# Tuning a Helical Minibinder Against a NadR/Ttd14 AAA Domain

The target is a Streptomyces NadR/Ttd14 AAA domain-containing protein, represented by this sequence: MVTCKPVRIGVLGTHSTGKTTLLKRIQTALADRGLTVDRTGQLARRAAKMGLPKMQHHTITSTEWIIAQGIADELAALARGNDVVLADRAVFDALAYLRAAAQHRGELLHGLELERLRLLAATQTPKYDLLLATVLDPDMPVDTGHDYDPRYRRLVDRHVHDLLAEDAIAHQRVTSDSAGQGRAVELALQLCHKEQLV

The starting design is an 81-residue minibinder: NENRRLMRNPQNRRRVRKLIREIERSVEAMRRAGDPTYDEAFRYLEELYQAVRDEDLAAFMATLDQVIPVIMGWEARERRR

Computed backbone of the complex, before any changes:
Amino acid sequence: MVTCKPVRIGVLGTHSTGKTTLLKRIQTALADRGLTVDRTGQLARRAAKMGLPKMQHHTITSTEWIIAQGIADELAALARGNDVVLADRAVFDALAYLRAAAQHRGELLHGLELERLRLLAATQTPKYDLLLATVLDPDMPVDTGHDYDPRYRRLVDRHVHDLLAEDAIAHQRVTSDSAGQGRAVELALQLCHKEQLV
Amino acid sequence: NENRRLMRNPQNRRRVRKLIREIERSVEAMRRAGDPTYDEAFRYLEELYQAVRDEDLAAFMATLDQVIPVIMGWEARERRR
Repeated sequence: MVTCKPVRIGVLGTHSTGKTTLLKRIQTALADRGLTVDRTGQLARRAAKMGLPKMQHHTITSTEWIIAQGIADELAALARGNDVVLADRAVFDALAYLRAAAQHRGELLHGLELERLRLLAATQTPKYDLLLATVLDPDMPVDTGHDYDPRYRRLVDRHVHDLLAEDAIAHQRVTSDSAGQGRAVELALQLCHKEQLV
Repeated sequence: NENRRLMRNPQNRRRVRKLIREIERSVEAMRRAGDPTYDEAFRYLEELYQAVRDEDLAAFMATLDQVIPVIMGWEARERRR
């Protein structure tokens, strides 16, 4: 099979579930097969540098910026003509963080504003050829920085998987152990092999 | 085109329909209250209907950006009444 379209892989899930290691493993495995990979990311760090609220302090505004910038970053990656676009935080991830932040603060989100953001994110979800959703392992030790909040992390994990179920979004669950990540790498390799060969 | 494809997606259509129903309820409440921004909100609602008929998701999203602040303004006035 011959294709001119790049393969789009999205990764989502709560923080501290091995996403960074998973992304590195996928990128390395694809590069070892001679594929060029464009990896997006760093949206939370960039938002924080602009003074936007993050984590449990996310608002409708900060979430919309993350969604919009994520869309723009992925479009730029596609324009660069690499074989694979690897999205560190698929756009849908930002909604889970927002819902978890509101719940963490005991706040209700405005219904029309939330549904508008869900529609914006929903326009992007079908564009991923593979979605990988990391799963929180409650038995796994976590070594995090000073602003780690275990309750917020659990709420994000719940909202990620609730949103995936609510919208019936096709995805593959990824456990944080080496074997679980290895399986996700194999899925990415199988996907890219199928899309690149006749 | 891409806008038409996205508008035909069943999950997107369901969400569009939900947004319209919520906006319809607010606009009707504004009409009953005699709110001075009712005519503006109703014109945006008509534009939303047209965007659906045209299968134009970009037009739908642009009009959504216009009508939501009007409804929120009315909601704020109702709370201060």

The site centres on a helical stretch of the target, where nonpolar L112, L119 and L120 lie among charged E113, E115, R116 and R118. H110 flanks one end, and T123, P126, K127 and D167 lie toward the other. The binder approaches mainly through helices 2 and 4. Below, residues numbered above 100 belong to the target and the rest to the binder.

All structures and outcomes are computed rather than measured, and each change in binding reflects how a predictive model rates the variant's interface.

## Candidate 1: M72E

When M72E is applied, contact with the target should weaken sharply. On helix 4, M72 rests against target H110 and E113. Glutamate gives up that packing and brings a negative charge near E113, so repulsion probably compounds the loss. The starting design is kept.

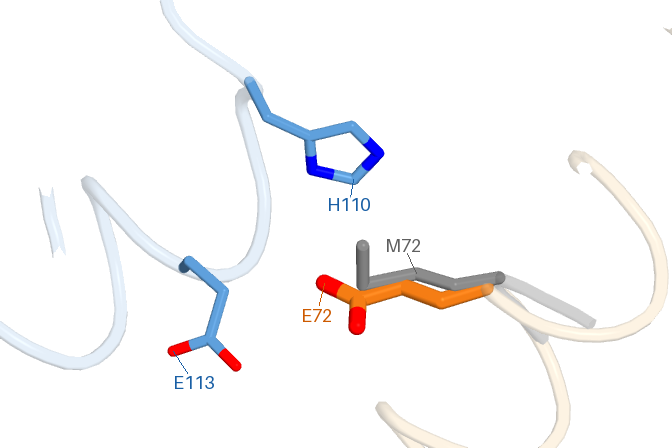
M72E beside target H110 and E113, with the old side chain gray, the new one orange and target residues blue. Here and below, any dashes link polar atoms that lie close in one sampled model; a bond that most other predictions lack is treated as absent in the text.

## Candidate 2: R14E/R15G/L57I

Predicted binding with R14E/R15G/L57I worsens. On helix 2, R15 packs against target R118 and L119 and forms a salt bridge with D167. Glycine loses all of this and may also loosen the helix. On helix 4, I57 only grazes L119, where leucine packs, while position 14 has no steady contact either way.

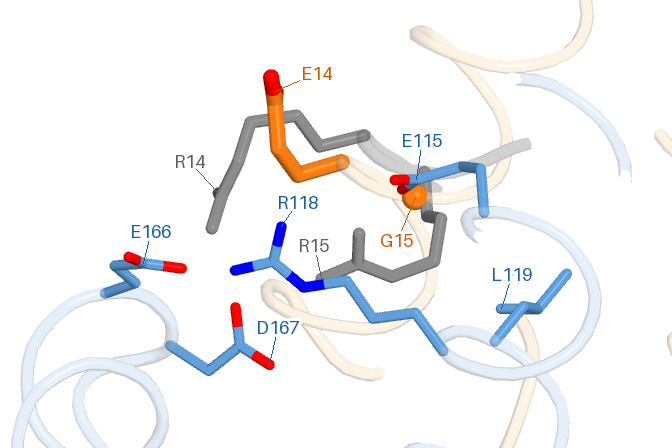
R15G and R14E, with target E115, R118, L119, E166 and D167.

## Candidate 3: L64M

L64M merits a look, and is predicted to impair binding. Both side chains reach from helix 4 to target R116, although binder K18 loses its packing against E115 in the variant. The local contacts do not explain the decline.

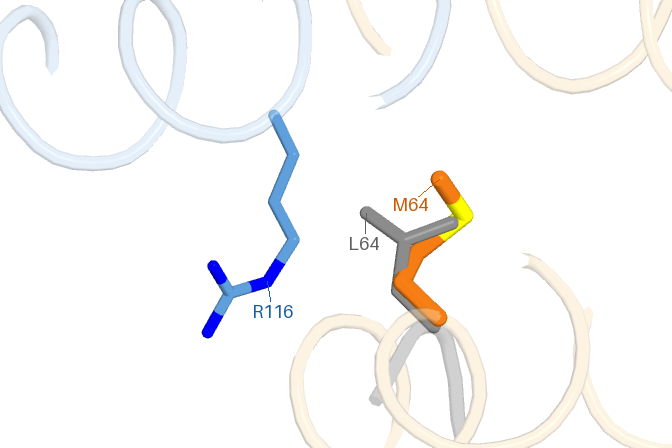
L64M beside target R116.

## Candidate 4: R15Y/K18Y

The modelled R15Y/K18Y variant looks like a far worse binder than the best design so far. Both tyrosines pack against the target, and Y15 hydrogen-bonds to D167. However, helix 2 loses its salt bridges to D167 and E115, and binder E22 leaves L112. Aromatic packing seems a poor exchange here.

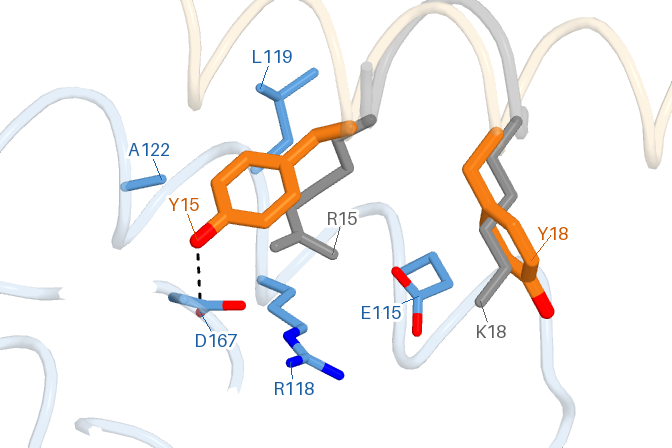
R15Y/K18Y, with target E115, R118, L119, A122 and D167.

## Candidate 5: L6F/L19F/F60Y

Computed affinity following L6F/L19F/F60Y turns out much lower. Position 6, on helix 1, shifts from target T123 to L119 and A122. F19 adds contact with L112, and Y60 stays on L119. Meanwhile, binder R15 loses L119 and K18 loses its hold on E115, suggesting that the added bulk displaces helix 2.

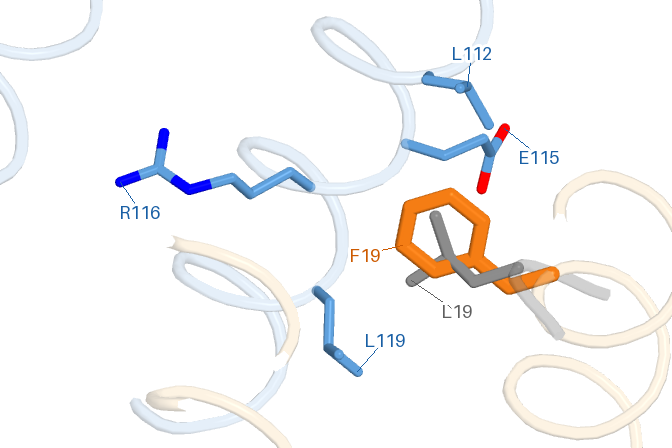
L19F among target L112, E115, R116 and L119.

## Candidate 6: R15D/M61I/D65W

With R15D/M61I/D65W in place, contact with the target should weaken greatly. No reliable bound arrangement emerges, so only the old contacts offer clues. The mutations remove the charges that pair R15 with target D167 and D65 with target R116, and reshape a helix 4 side chain covering L119 and L120.

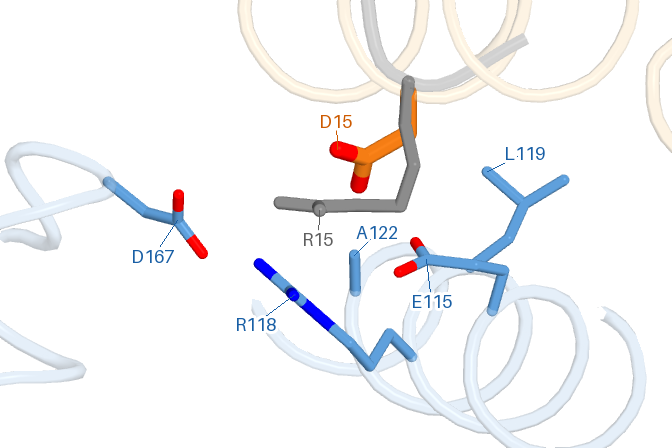
R15D, with target E115, R118, L119, A122 and D167.

## Candidate 7: M61V/L64A

Predicted binding with M61V/L64A worsens severely, and the binder again cannot be placed with confidence. M61 normally covers target L119 and L120, while L64 lies against R116. Shortening both plausibly hollows out the binding face of helix 4.

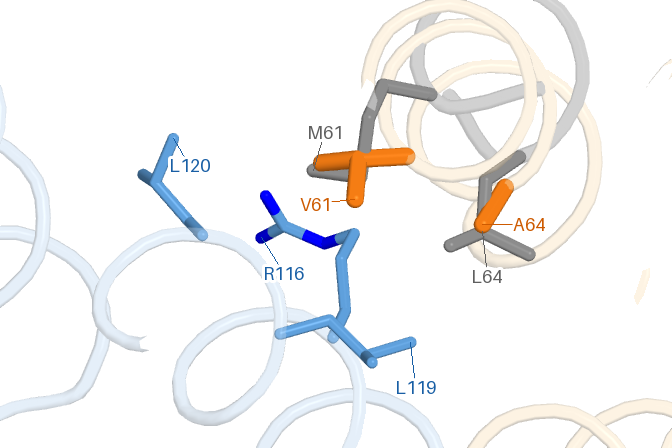
M61V/L64A, with target R116, L119 and L120.

## Candidate 8: Q11N/M72N/E75S

On examination, Q11N/M72N/E75S is expected to impair binding. On helix 2, N11 preserves glutamine's packing and backbone hydrogen bond with target D167. On helix 4, N72 trades packing against H110 and E113 for a hydrogen bond to E113, and S75 loses the bond to H110. These helix 4 losses are the likelier cause.

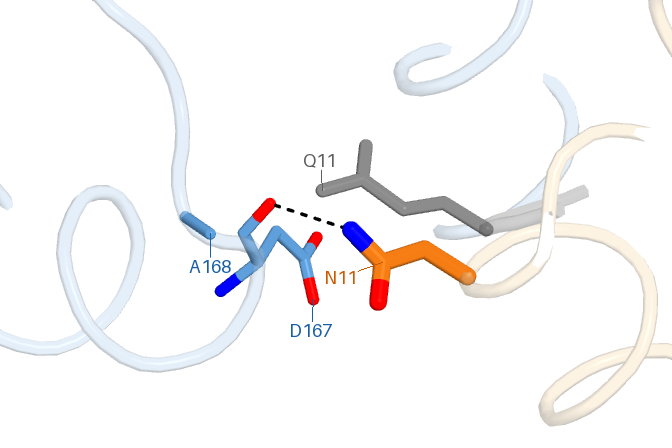
Q11N beside target D167 and A168.

## Candidate 9: N9M/R15H

The modelled N9M/R15H variant looks like a better binder than the best design so far, still the starting sequence. In a binder loop, M9 settles against target P126, which asparagine only brushes. H15 keeps the packing against R118 and L119 and hydrogen-bonds to E115 and D167. Being mostly neutral, it may also relieve repulsion from R118. Either mutation could be responsible, and both are carried forward.

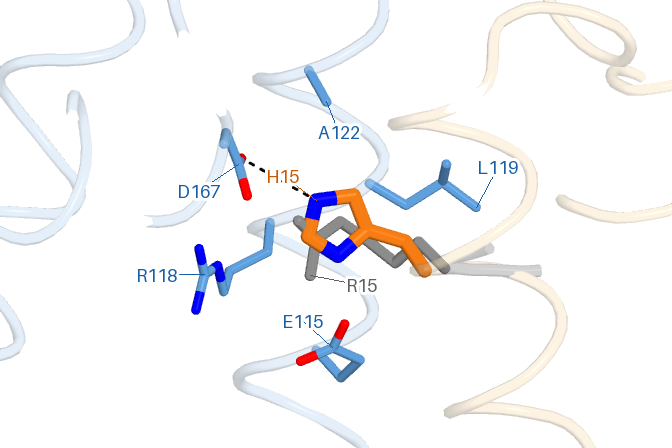
R15H, with target E115, R118, L119, A122 and D167.

## Candidate 10: V16W

Computed affinity following V16W is essentially unchanged. Valine on helix 2 packs against target L119, whereas tryptophan only skims it, and binder N12 also loses that contact. The larger ring brings no apparent benefit, so V16 stays.

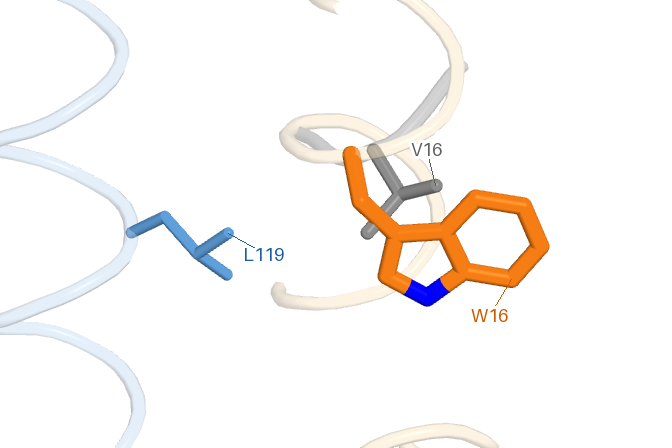
V16W beside target L119.

## Candidate 11: M9Y/E75N

When M9Y/E75N is applied, contact with the target should weaken. Y9 still meets target P126, but N75 loses the hydrogen bond to H110. Binder M72 also leaves H110, and H15 loses its bond to E115, so the cost may be spread across the interface.

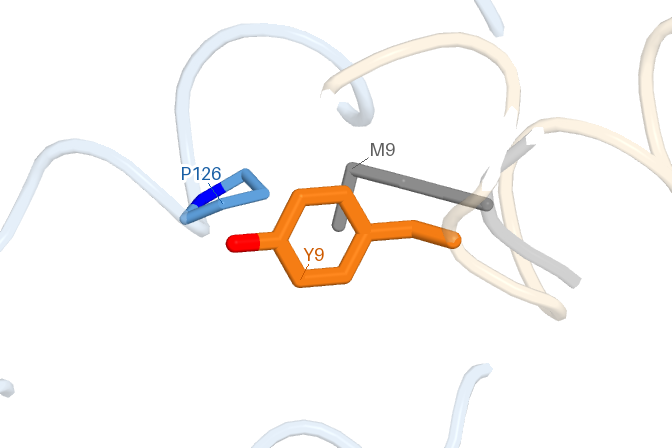
M9Y beside target P126.

## Candidate 12: E2M/E22V/E75S

Predicted binding with E2M/E22V/E75S falls steeply, leaving no dependable complex. Beforehand, E2 on helix 1 lightly touches target K127, E22 on helix 2 lies against L112, and E75 bonds to H110. Removing these acids may disturb both contacts and charge balance, but their effects cannot be separated.

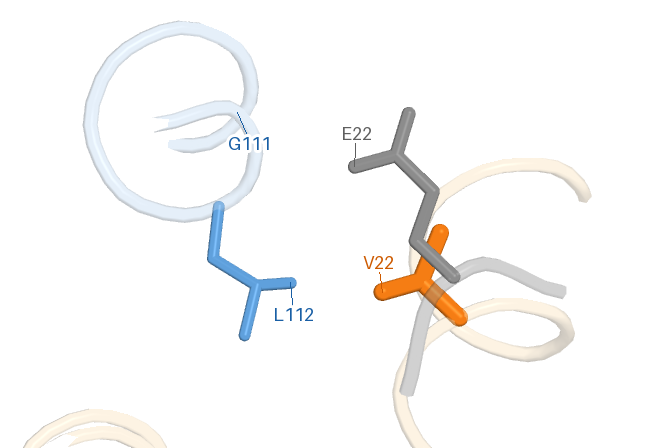
E22V beside target G111 and L112.

## Candidate 13: N12Y/E75N

N12Y/E75N merits a look, and is predicted to impair binding severely. Its placement on the target is uncertain. Tyrosine may be too bulky where N12 meets target L119, and asparagine may again fall short of H110.

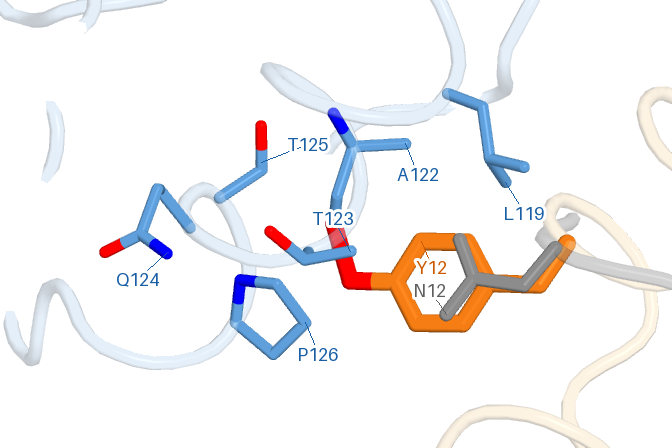
N12Y, with target L119, A122, T123, Q124, T125 and P126.

## Candidate 14: I68L/E75F

The modelled I68L/E75F variant looks like a much poorer binder than the best design so far. On helix 4, I68 spans target L112 and R116, but leucine retains only L112. F75 packs against H110 without the hydrogen bond. Distant contacts from binder L6, N12 and R14 also disappear, suggesting a shift in how the binder sits.

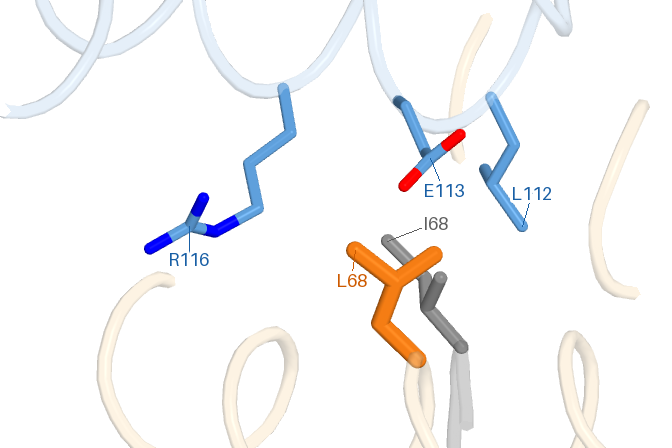
I68L among target L112, E113 and R116.

## Candidate 15: E22M

Computed affinity following E22M turns out higher. Glutamate packs only against target L112, while methionine also reaches G111 and E115. A long, neutral side chain probably covers this patch better and avoids placing an acid near E115. Although binder N12 loses its packing against L119, E22M is carried forward.

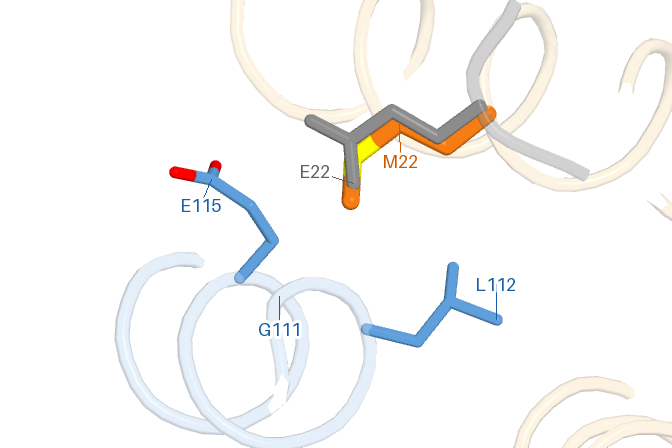
E22M among target G111, L112 and E115.

## Candidate 16: Q11L/N12V/L57F

With Q11L/N12V/L57F in place, contact with the target should strengthen. In the best design so far, polar Q11 and N12 make only glancing contacts. L11 now nestles against target A122, P126, D167 and I169, and V12 against L119, A122 and T123. F57 keeps leucine's current contact with T123 and adds L119.

Together they plausibly bury more nonpolar surface, and binder E2 regains its salt bridge with K127. No single mutation can take the credit, and all are carried forward.

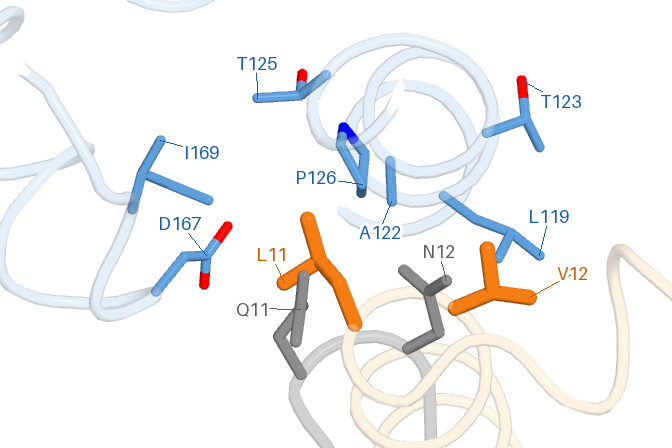
Q11L and N12V, with target L119, A122, T123, T125, P126, D167 and I169.

## Candidate 17: R5K

Predicted binding with R5K holds about level. On helix 1, R5 sits near the similarly charged target K127, while lysine makes no steady contact. Binder M9 gains packing against K127, but neither change appears to matter much. R5 stays.

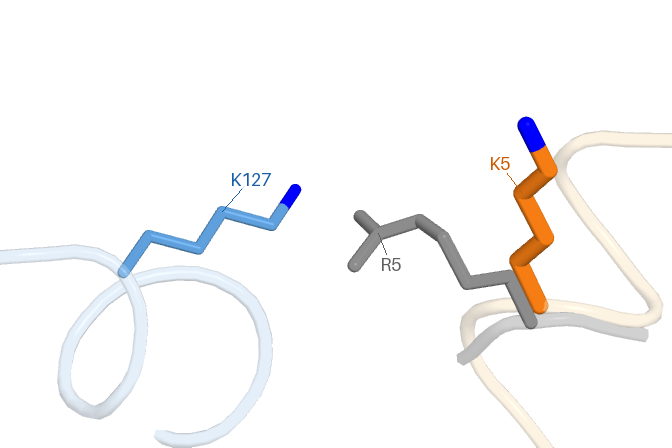
R5K beside target K127.

## Candidate 18: L11Q/R13Q/H15F

On examination, L11Q/R13Q/H15F is expected to impair binding. Q11 surrenders leucine's packing and only grazes target A122 and P126. F15 still packs against the target but cannot make histidine's hydrogen bonds to E115 and D167. Position 13, also on helix 2, has no steady contact either way, so the other mutations are the likelier cause. None is kept.

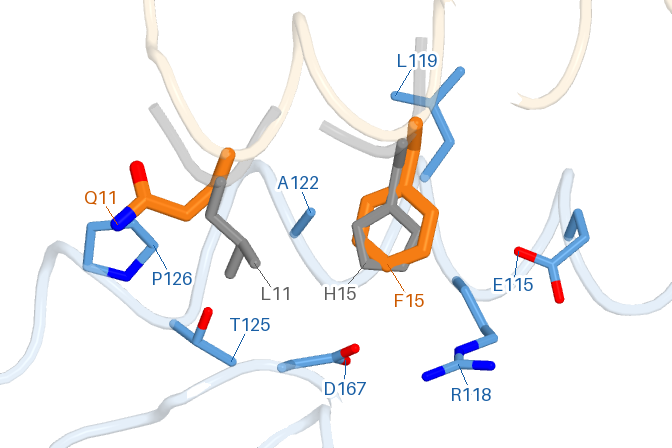
H15F and L11Q, with target E115, R118, L119, A122, T125, P126 and D167.

## The resulting design

The best design overall carries N9M/Q11L/N12V/R15H/E22M/L57F. Its interface is modelled with confidence, and it is predicted to bind far better than the starting design.

Its sequence is: NENRRLMRMPLVRRHVRKLIRMIERSVEAMRRAGDPTYDEAFRYLEELYQAVRDEDFAAFMATLDQVIPVIMGWEARERRR

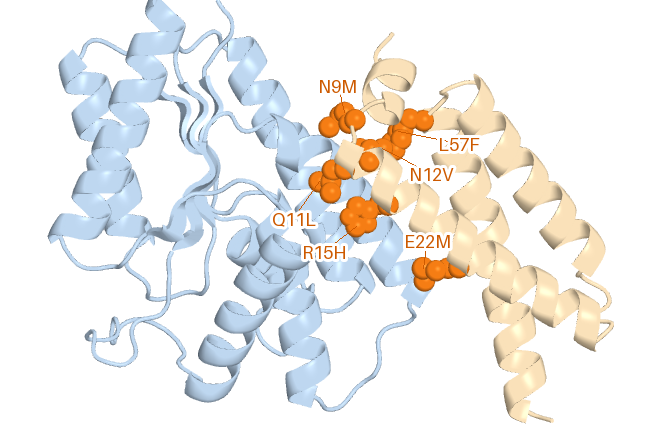
The final complex, with the target pale blue, the binder pale orange and side chains that differ from the start as orange spheres.

## What this target wants from a binder

The predictions favor nonpolar coverage of target L119, A122, T123 and P126, supplied by binder M9, L11, V12 and F57, although these gains come from grouped mutations. The clearest single preference is methionine over glutamate at position 22, beside target L112.

Around the target's charged residues, they favor well-matched polar partners: H15 hydrogen-bonding to E115 and D167, K18 pairing with E115, and D65 with R116. Helix 4 does best retaining M61, L64, I68 and M72 for packing, with E75 reaching target H110. Every candidate replacing E75 fares worse, though none changes it alone.

The predictions argue against an acid at position 72 beside target E113, against shortening positions 61 and 64 together, and even against the mild L64M. Bulk alone is no remedy, since no candidate adding an aromatic F, Y or W to helix 2 improves predicted binding.